Target, a head-tail adaptor protein from an unclassified Brevundimonas: MPGAGELRNRVRFDQRGEDDNGDPLGDWEPGKTVWTQVKWLRGSEAAVSQRLEGKQPVALVIRTSAAARLIGPGFRAVAISGRDVVAGTEFNITAVSPAKEAGFIDILAVAGQAAG

Starting design, a 63-residue minibinder: SEFEYRVRFIRFLIRAADRHRRRGDRAMKNVYLISALYFIETFGADSERIRELLAEVRRGLRQ

The two are predicted to dock like this:
Amino acid sequence: MPGAGELRNRVRFDQRGEDDNGDPLGDWEPGKTVWTQVKWLRGSEAAVSQRLEGKQPVALVIRTSAAARLIGPGFRAVAISGRDVVAGTEFNITAVSPAKEAGFIDILAVAGQAAG
Amino acid sequence: SEFEYRVRFIRFLIRAADRHRRRGDRAMKNVYLISALYFIETFGADSERIRELLAEVRRGLRQ
């Protein structure tokens, strides 16, 4: 049961198949929607923000599960609802981090760029 | 160890940023370096190795 008050956004993680060469096969397959903490990351300096060219780094924190452990670069994330997101925002996953706390996974991503 | 694993992950992010810098993609360079800052802060370890990694990240952000 999600007891953390910070997991307050609904985010869907979609998967897309690949052919034998690793190229995408077809459209995104809608996946599970999970309670997600969304952390919009900023640099420590204003000049860095200007050099992001509309790209917004983000950390997506979710509870670990068998399904969550499968999330990787072949997935995308889509904001469904929540107080920290705009519904419909797509996140292009860049890396998945080892859990900081037991039971959680950090998913590093970027918004402002089409996932597919 | 967990410390060594996390150091390797931070180095991975820094190397990815440098690859983007070299090909002229300053925006993605900064995405990876900002992600590295987040991970360093979240990890919370206070060691010479972490301080060195933080200095590398900060230098890269100035480029």

The site spans a target sheet bearing P57, A59, T94, A95, D106, L108 and V110, a helix bearing V48, R51 and L52, and loops around L41 and P98. The binder's first helix lies near target A95 to P98, while its second runs across the sheet to the target helix. All structures and binding outcomes here are computer predictions, not measurements. Each design is made from and compared with the template, the best design so far, and every substitution is in the binder.

Explain what F9H does to the binding of the binder.

Result: It impairs predicted binding, so the template stays. F9, in the first helix, rests against target A95, V96, S97 and L108. Histidine only grazes the first three and loses L108. Its smaller, more polar ring probably covers this largely nonpolar patch less well.

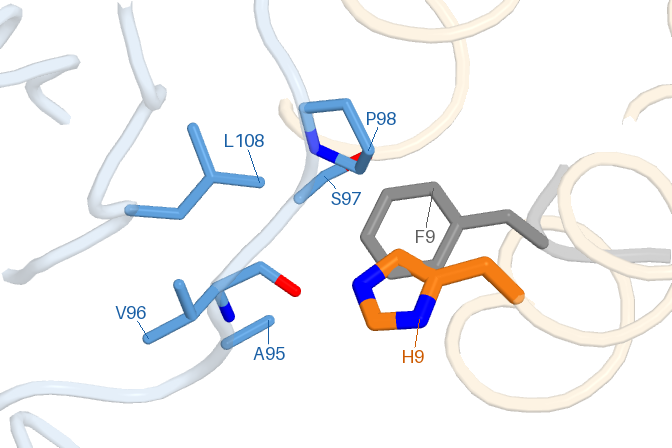
F9H beside target A95, V96, S97, P98 and L108, with the old side chain gray, the new one orange and target residues blue. Only one of the repeated predictions is pictured each time, with dashes for its possible hydrogen bonds; the text goes by what most predictions agree on, which may be fewer bonds.

If A27M were made, would you expect a stronger or weaker binder?

Result: Weaker, by prediction. A27, in the second helix, sits against target L52, E53 and K55. Methionine trades L52 for G54, while binder R26 loses its packing on target R51 and binder Y38 loses target L108. The longer side chain may disturb how the helix seats.

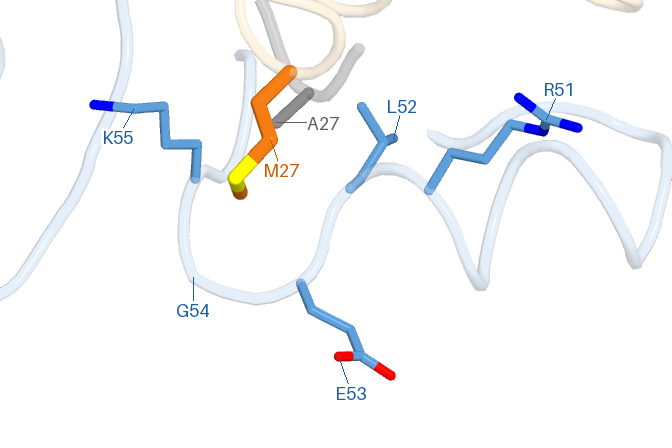
A27M with target R51, L52, E53, G54 and K55.

Rate L13M+F39Y: helps, hurts, or neutral?

Result: It helps in the prediction and becomes the template. L13 in the first helix leans on target L108, and F39 in the second on target S97. Both replacements touch those partners more lightly, so the contacts do not explain the gain, and neither substitution can be credited alone.

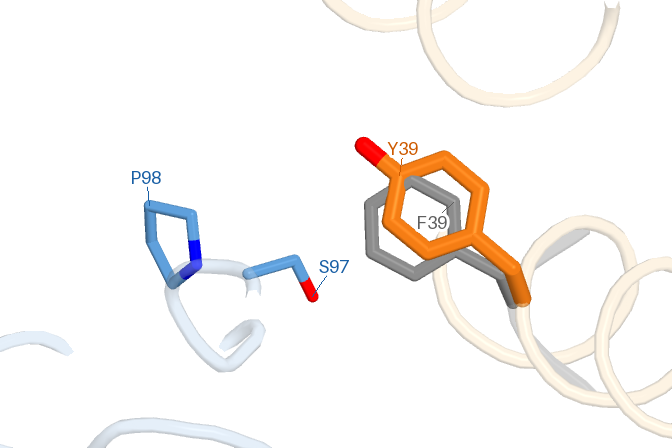
F39Y with target S97 and P98.

Explain what F43M does to binding.

Result: It greatly impairs predicted binding. F43, late in the second helix, lies against target K100, whereas methionine finds no lasting partner. New polar contacts form elsewhere, including a salt bridge from binder R58 to target E45, but binder F9, A27 and I34 each lose a packing contact. Removing the ring appears to shift the whole pose.

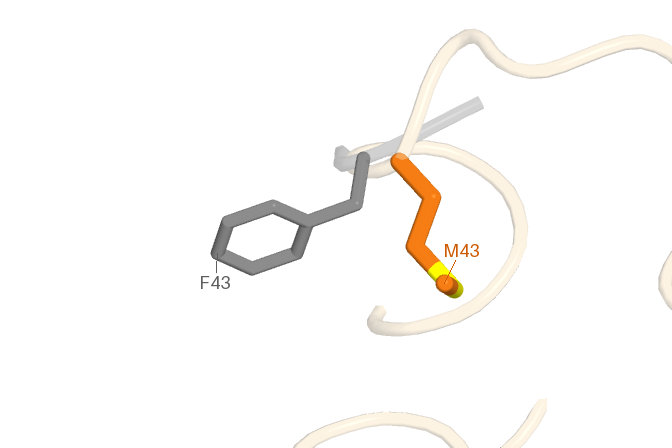
F43M, with the old binder laid onto the new pose and no target residue near enough to draw.

Would Y5M give a stronger or weaker binder?

Result: Stronger, as modelled, and it is carried forward. Tyrosine and methionine both lie on target P98 from the start of the first helix, and binder T42 loses its contact with target K100. A flexible nonpolar chain may fit the proline better, though the contacts show no clear cause.

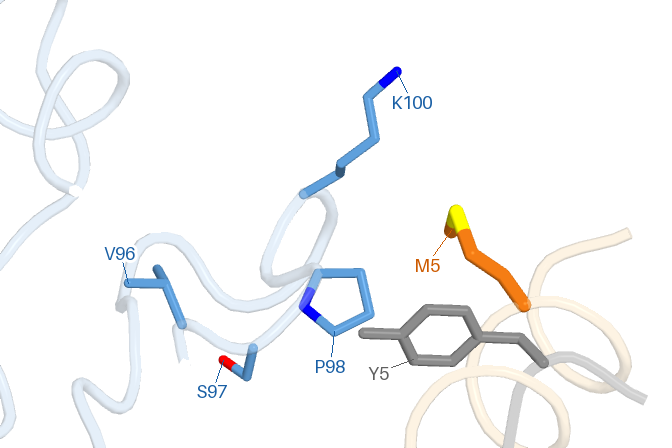
Y5M with target V96, S97, P98 and K100.

Rate E41R+F43H: helps, hurts, or neutral?

Result: It helps predicted binding, and the template now includes both. Position 41 has no persistent target contact before or after. F43 has none in the preceding template either, but histidine hydrogen-bonds to target D106, while binder Y38 gives up a hydrogen bond to target K39. Pairing with the aspartate is a plausible benefit, though it cannot be separated from the charge reversal at 41.

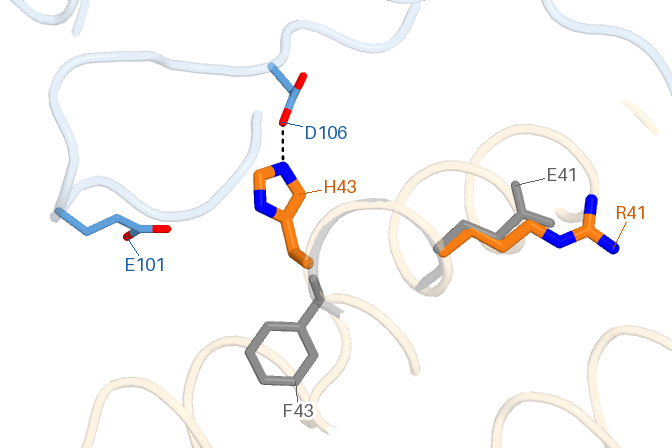
F43H and E41R with target E101 and D106.

Explain what F9V+Y39R does to binding.

Result: It impairs computed binding. Y39 only brushes the target, whereas arginine forms a salt bridge with target D106 and hydrogen bonds to S97 and the P98 backbone. However, valine keeps only S97 from F9's broad patch, and binder H43 loses its bond to D106. The lost packing may outweigh the new polar contacts.

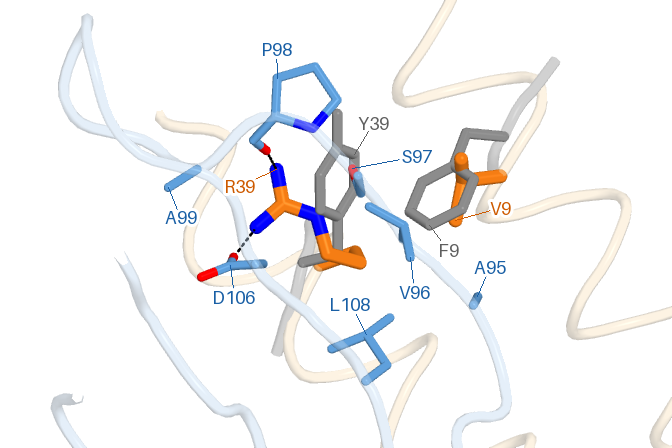
F9V and Y39R with target A95, V96, S97, P98, A99, D106 and L108.

If F12H+D18E were made, would you expect a stronger or weaker binder?

Result: Neither; the prediction is comparable, and the template stays. In the first helix, F12 skims target T94 and A95, and histidine drops even that. Position 18 holds no contact with either acid. Both positions seem peripheral.

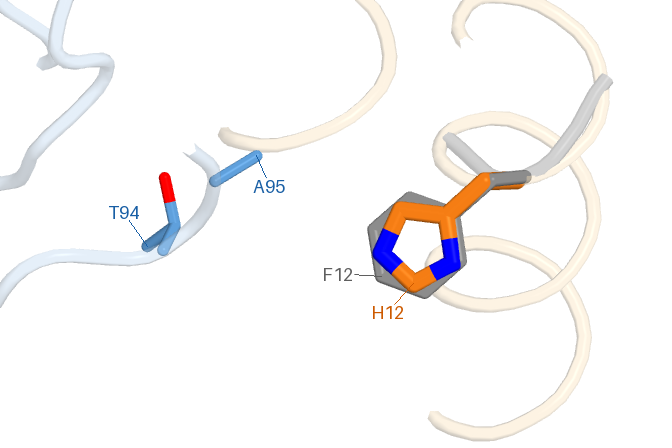
F12H with target T94 and A95.

Rate F9Y+R26K: helps, hurts, or neutral?

Result: It hurts predicted binding badly. Tyrosine retains most of F9's partners but loses target P98. Lysine loses R26's packing against target R51 while keeping a positive charge near it. Burying the added hydroxyl could be costly, but either substitution may contribute, and these modest contact changes hardly account for so large a drop.

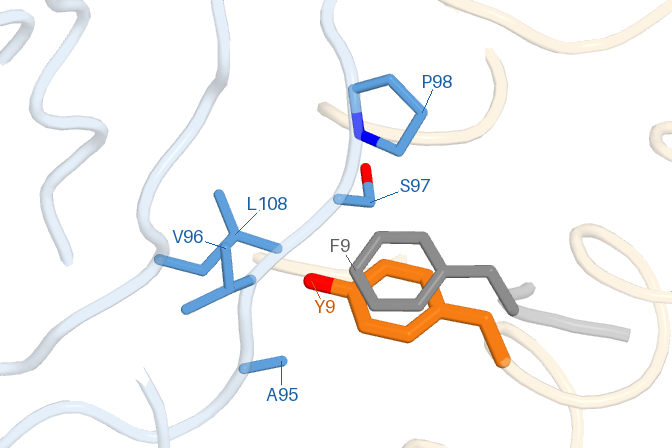
F9Y with target A95, V96, S97, P98 and L108.

Explain what Y38R does to binding.

Result: It severely impairs predicted binding. Y38, in the second helix, nestles among target K39, L41, A59, D106 and L108 and hydrogen-bonds to D106. Arginine keeps L41 but reaches instead for the K39 and W40 backbone and a salt bridge with E45. Binder I34 also loses target L41 and L52. The new polar links apparently cannot replace a ring filling this hollow.

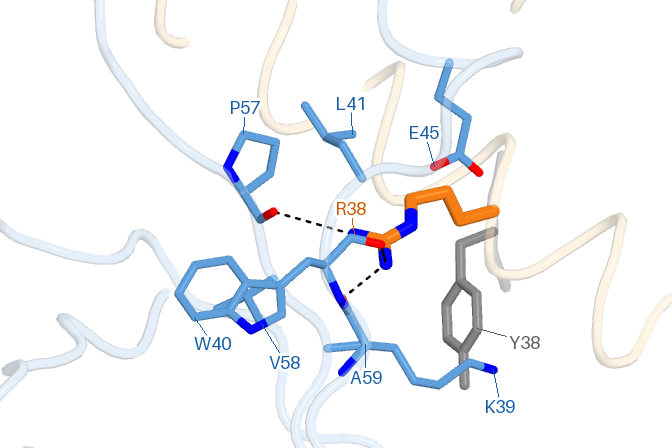
Y38R with target K39, W40, L41, E45, P57, V58 and A59.

Would R26A+Y39K give a stronger or weaker binder?

Result: Neither; computed binding is much as before, and the template stays. Alanine removes the like charge beside target R51, along with most of the packing there. Lysine gains a salt bridge to target D106, hydrogen bonds to S97 and the P98 backbone, and contact with L108. Meanwhile binder M5 and F9 lose target P98, and binder V31 loses target P57. Gains and losses may cancel.

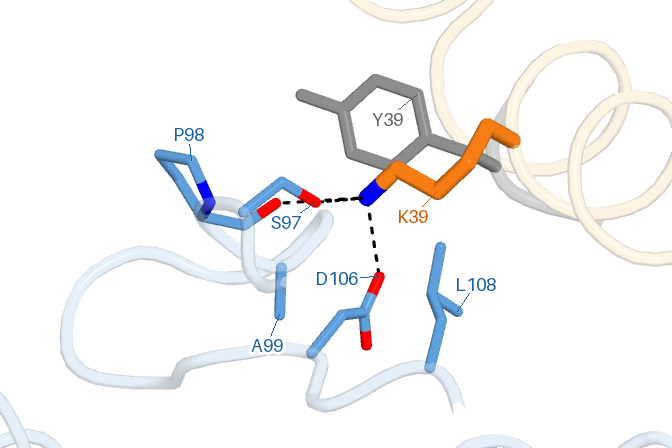
Y39K with target S97, P98, A99, D106 and L108.

Rate Y38M+Y39V: helps, hurts, or neutral?

Result: It hurts greatly in the prediction, which cannot place the binder reliably, so no new contacts can be read. Two neighboring rings are removed. Y38 is the likelier loss, since it fills a hollow and bonds to target D106 while Y39 makes only glancing contact.

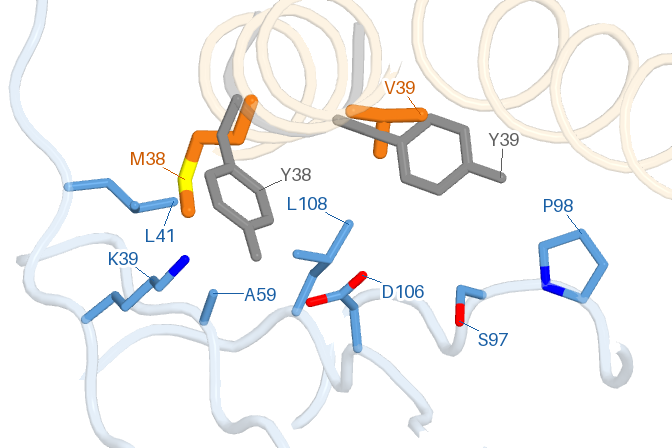
Y38M and Y39V laid onto the earlier design's pose, with target K39, L41, A59, S97, P98, D106 and L108.

Explain what E2P+Y32K does to binding.

Result: It sharply impairs predicted binding and leaves the pose uncertain. In the template, E2 just reaches target K100, and Y32 in the second helix covers target T94. Proline might alter the start of the first helix, and lysine puts a charge in place of a flat packing surface. Either could be responsible.

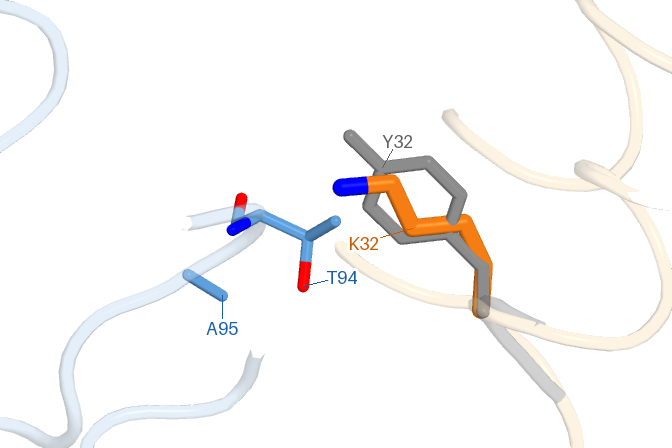
Y32K laid onto the earlier design's pose, with target T94 and A95.

If R6Y were made, would you expect a stronger or weaker binder?

Result: Weaker, according to the model. R6 hydrogen-bonds to the target A99 backbone in the starting design, but has no stable contact in this template, and neither does tyrosine. The contacts leave the decline unexplained.

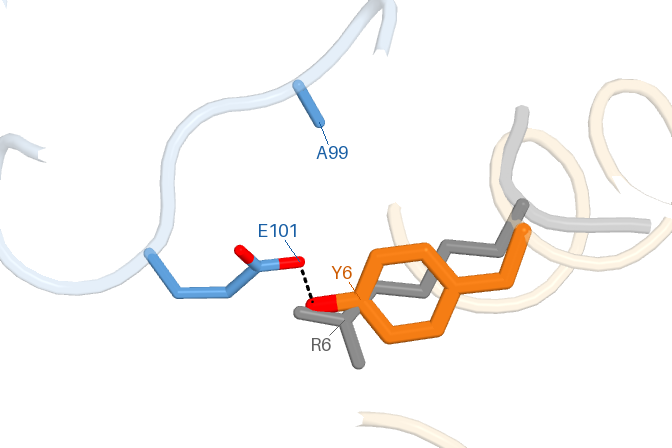
R6Y with target A99 and E101.

Rate M5F+M13V: helps, hurts, or neutral?

Result: Neutral in the prediction, so neither is kept. Phenylalanine lies on target P98 as methionine does. The shorter valine loosens M13's contact with target A95 and L108, while binder H43 gains packing on target D106. These first-helix positions seem to accept some variety in nonpolar shape.

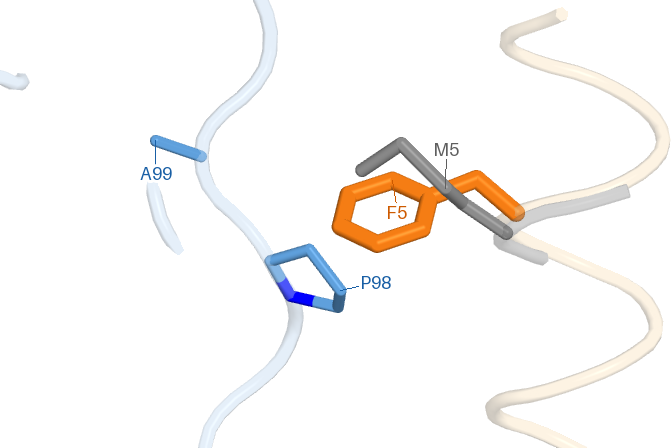
M5F with target P98 and A99.

Explain what E2D+Y38Q does to binding.

Result: It greatly impairs modelled binding. Position 2 merely swaps a faint contact with target K100 for one with A99. Glutamine keeps only target L41 from Y38's surroundings and loses the hydrogen bond to D106. Emptying that hollow is the probable cause, consistent with the other replacements of Y38.

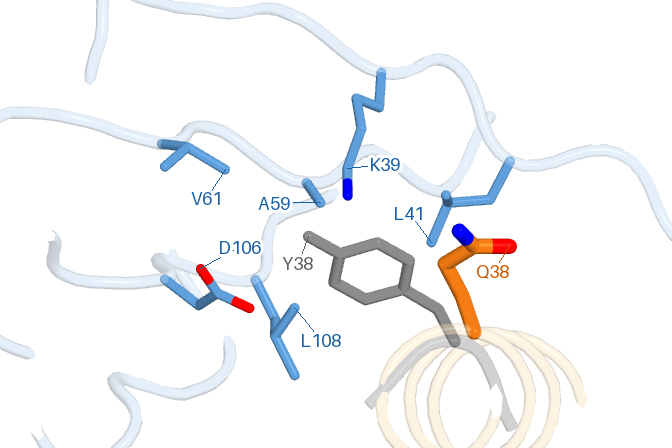
Y38Q with target K39, L41, A59, V61, D106 and L108.

Would F12L+I34F give a stronger or weaker binder?

Result: A weaker one is predicted. Leucine drops F12's slight contacts. I34, midway along the second helix, fits against target L41, R42, G43, L52 and P57. Phenylalanine keeps the last two and adds V48, but leaves the L41 to G43 loop. The ring may be the wrong shape here, although it is not tested alone.

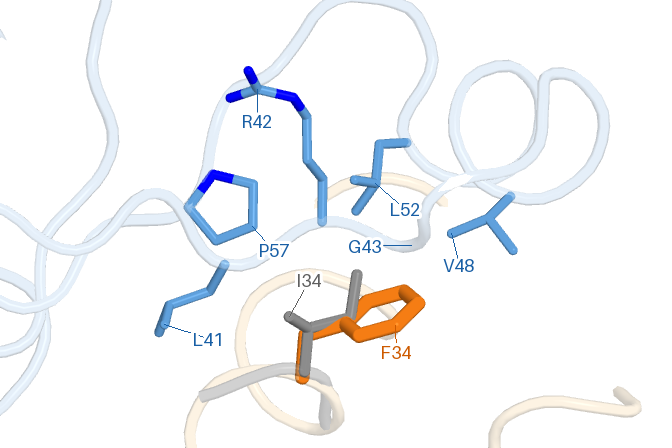
I34F with target L41, R42, G43, V48, L52 and P57.

Rate M28T+S35F: helps, hurts, or neutral?

Result: Neutral, as computed, and the template stays. Threonine weakens M28's contact with target K55. Phenylalanine extends S35's reach from target L108 to L41, P57, T94 and A109 as well. However, binder V31 loses target P57 and V110, and binder M13 loses target L108. The ring seems largely to take over surface its neighbors already cover.

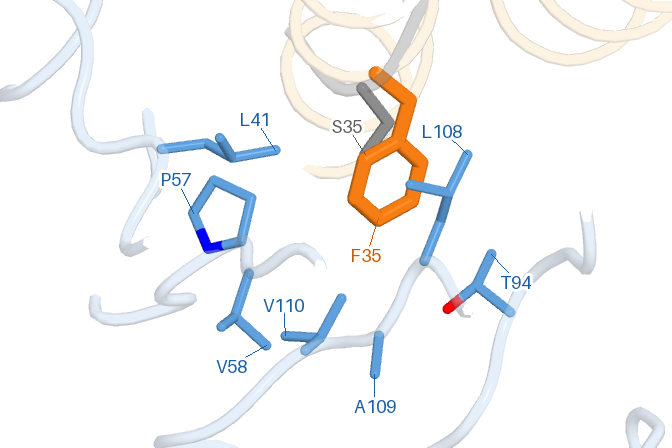
S35F with target L41, P57, V58, T94, L108, A109 and V110.

Explain what I34A+H43Y does to binding.

Result: It strongly impairs predicted binding. Alanine, in place of the well-packed I34, only grazes target L41 and V48, and tyrosine loses H43's hydrogen bond to target D106. Binder R26 and A27 also lose target R51 and L52, respectively. A cavity and a missing polar link could both contribute.

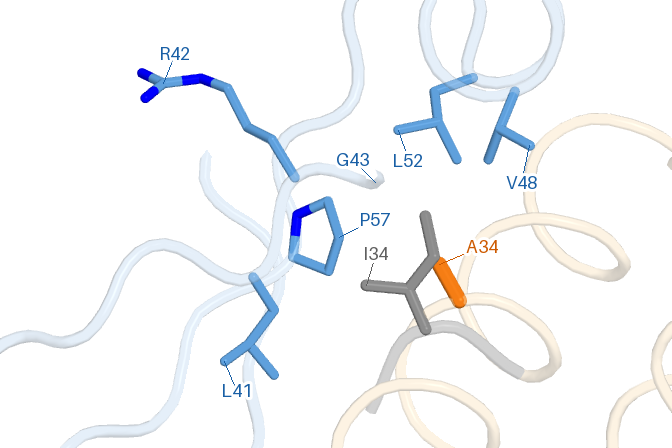
I34A with target L41, R42, G43, V48, L52 and P57.

The best design overall carries Y5M+L13M+F39Y+E41R+F43H. Its predicted binding is far better than that of the starting design, and its interface is modelled with confidence.

Final design: SEFEMRVRFIRFMIRAADRHRRRGDRAMKNVYLISALYYIRTHGADSERIRELLAEVRRGLRQ

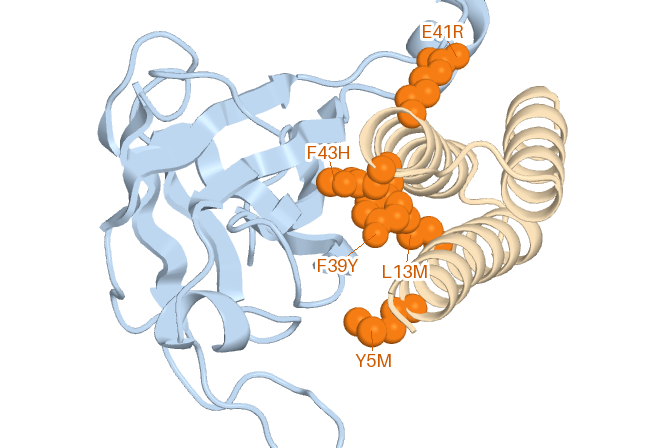
The final complex, with the target pale blue, the binder pale orange and side chains that differ from the start as orange spheres.

Against this target, the predictions favor a nonpolar core carried by binder positions 9, 34 and 38. They favor phenylalanine at 9, covering target A95 to P98 and L108, and tyrosine at 38, filling the hollow by target L41, A59 and L108 while bonding to D106. Isoleucine appears to suit 34, between target L41 and L52, though that evidence comes from paired substitutions.

Around this core, the predictions favor a small side chain at binder 27, methionine over tyrosine at 5 against target P98, and keeping R6 and Y32. Histidine at 43, bonded to target D106, is favored together with R41, as is M13 together with Y39. Binder positions 12, 18, 28 and 35 look more tolerant.

The predictions argue against shrinking the core side chains or making them more polar, lengthening A27, and placing methionine at 43. Extra salt bridges bring no predicted gain in the designs where packing is lost alongside them.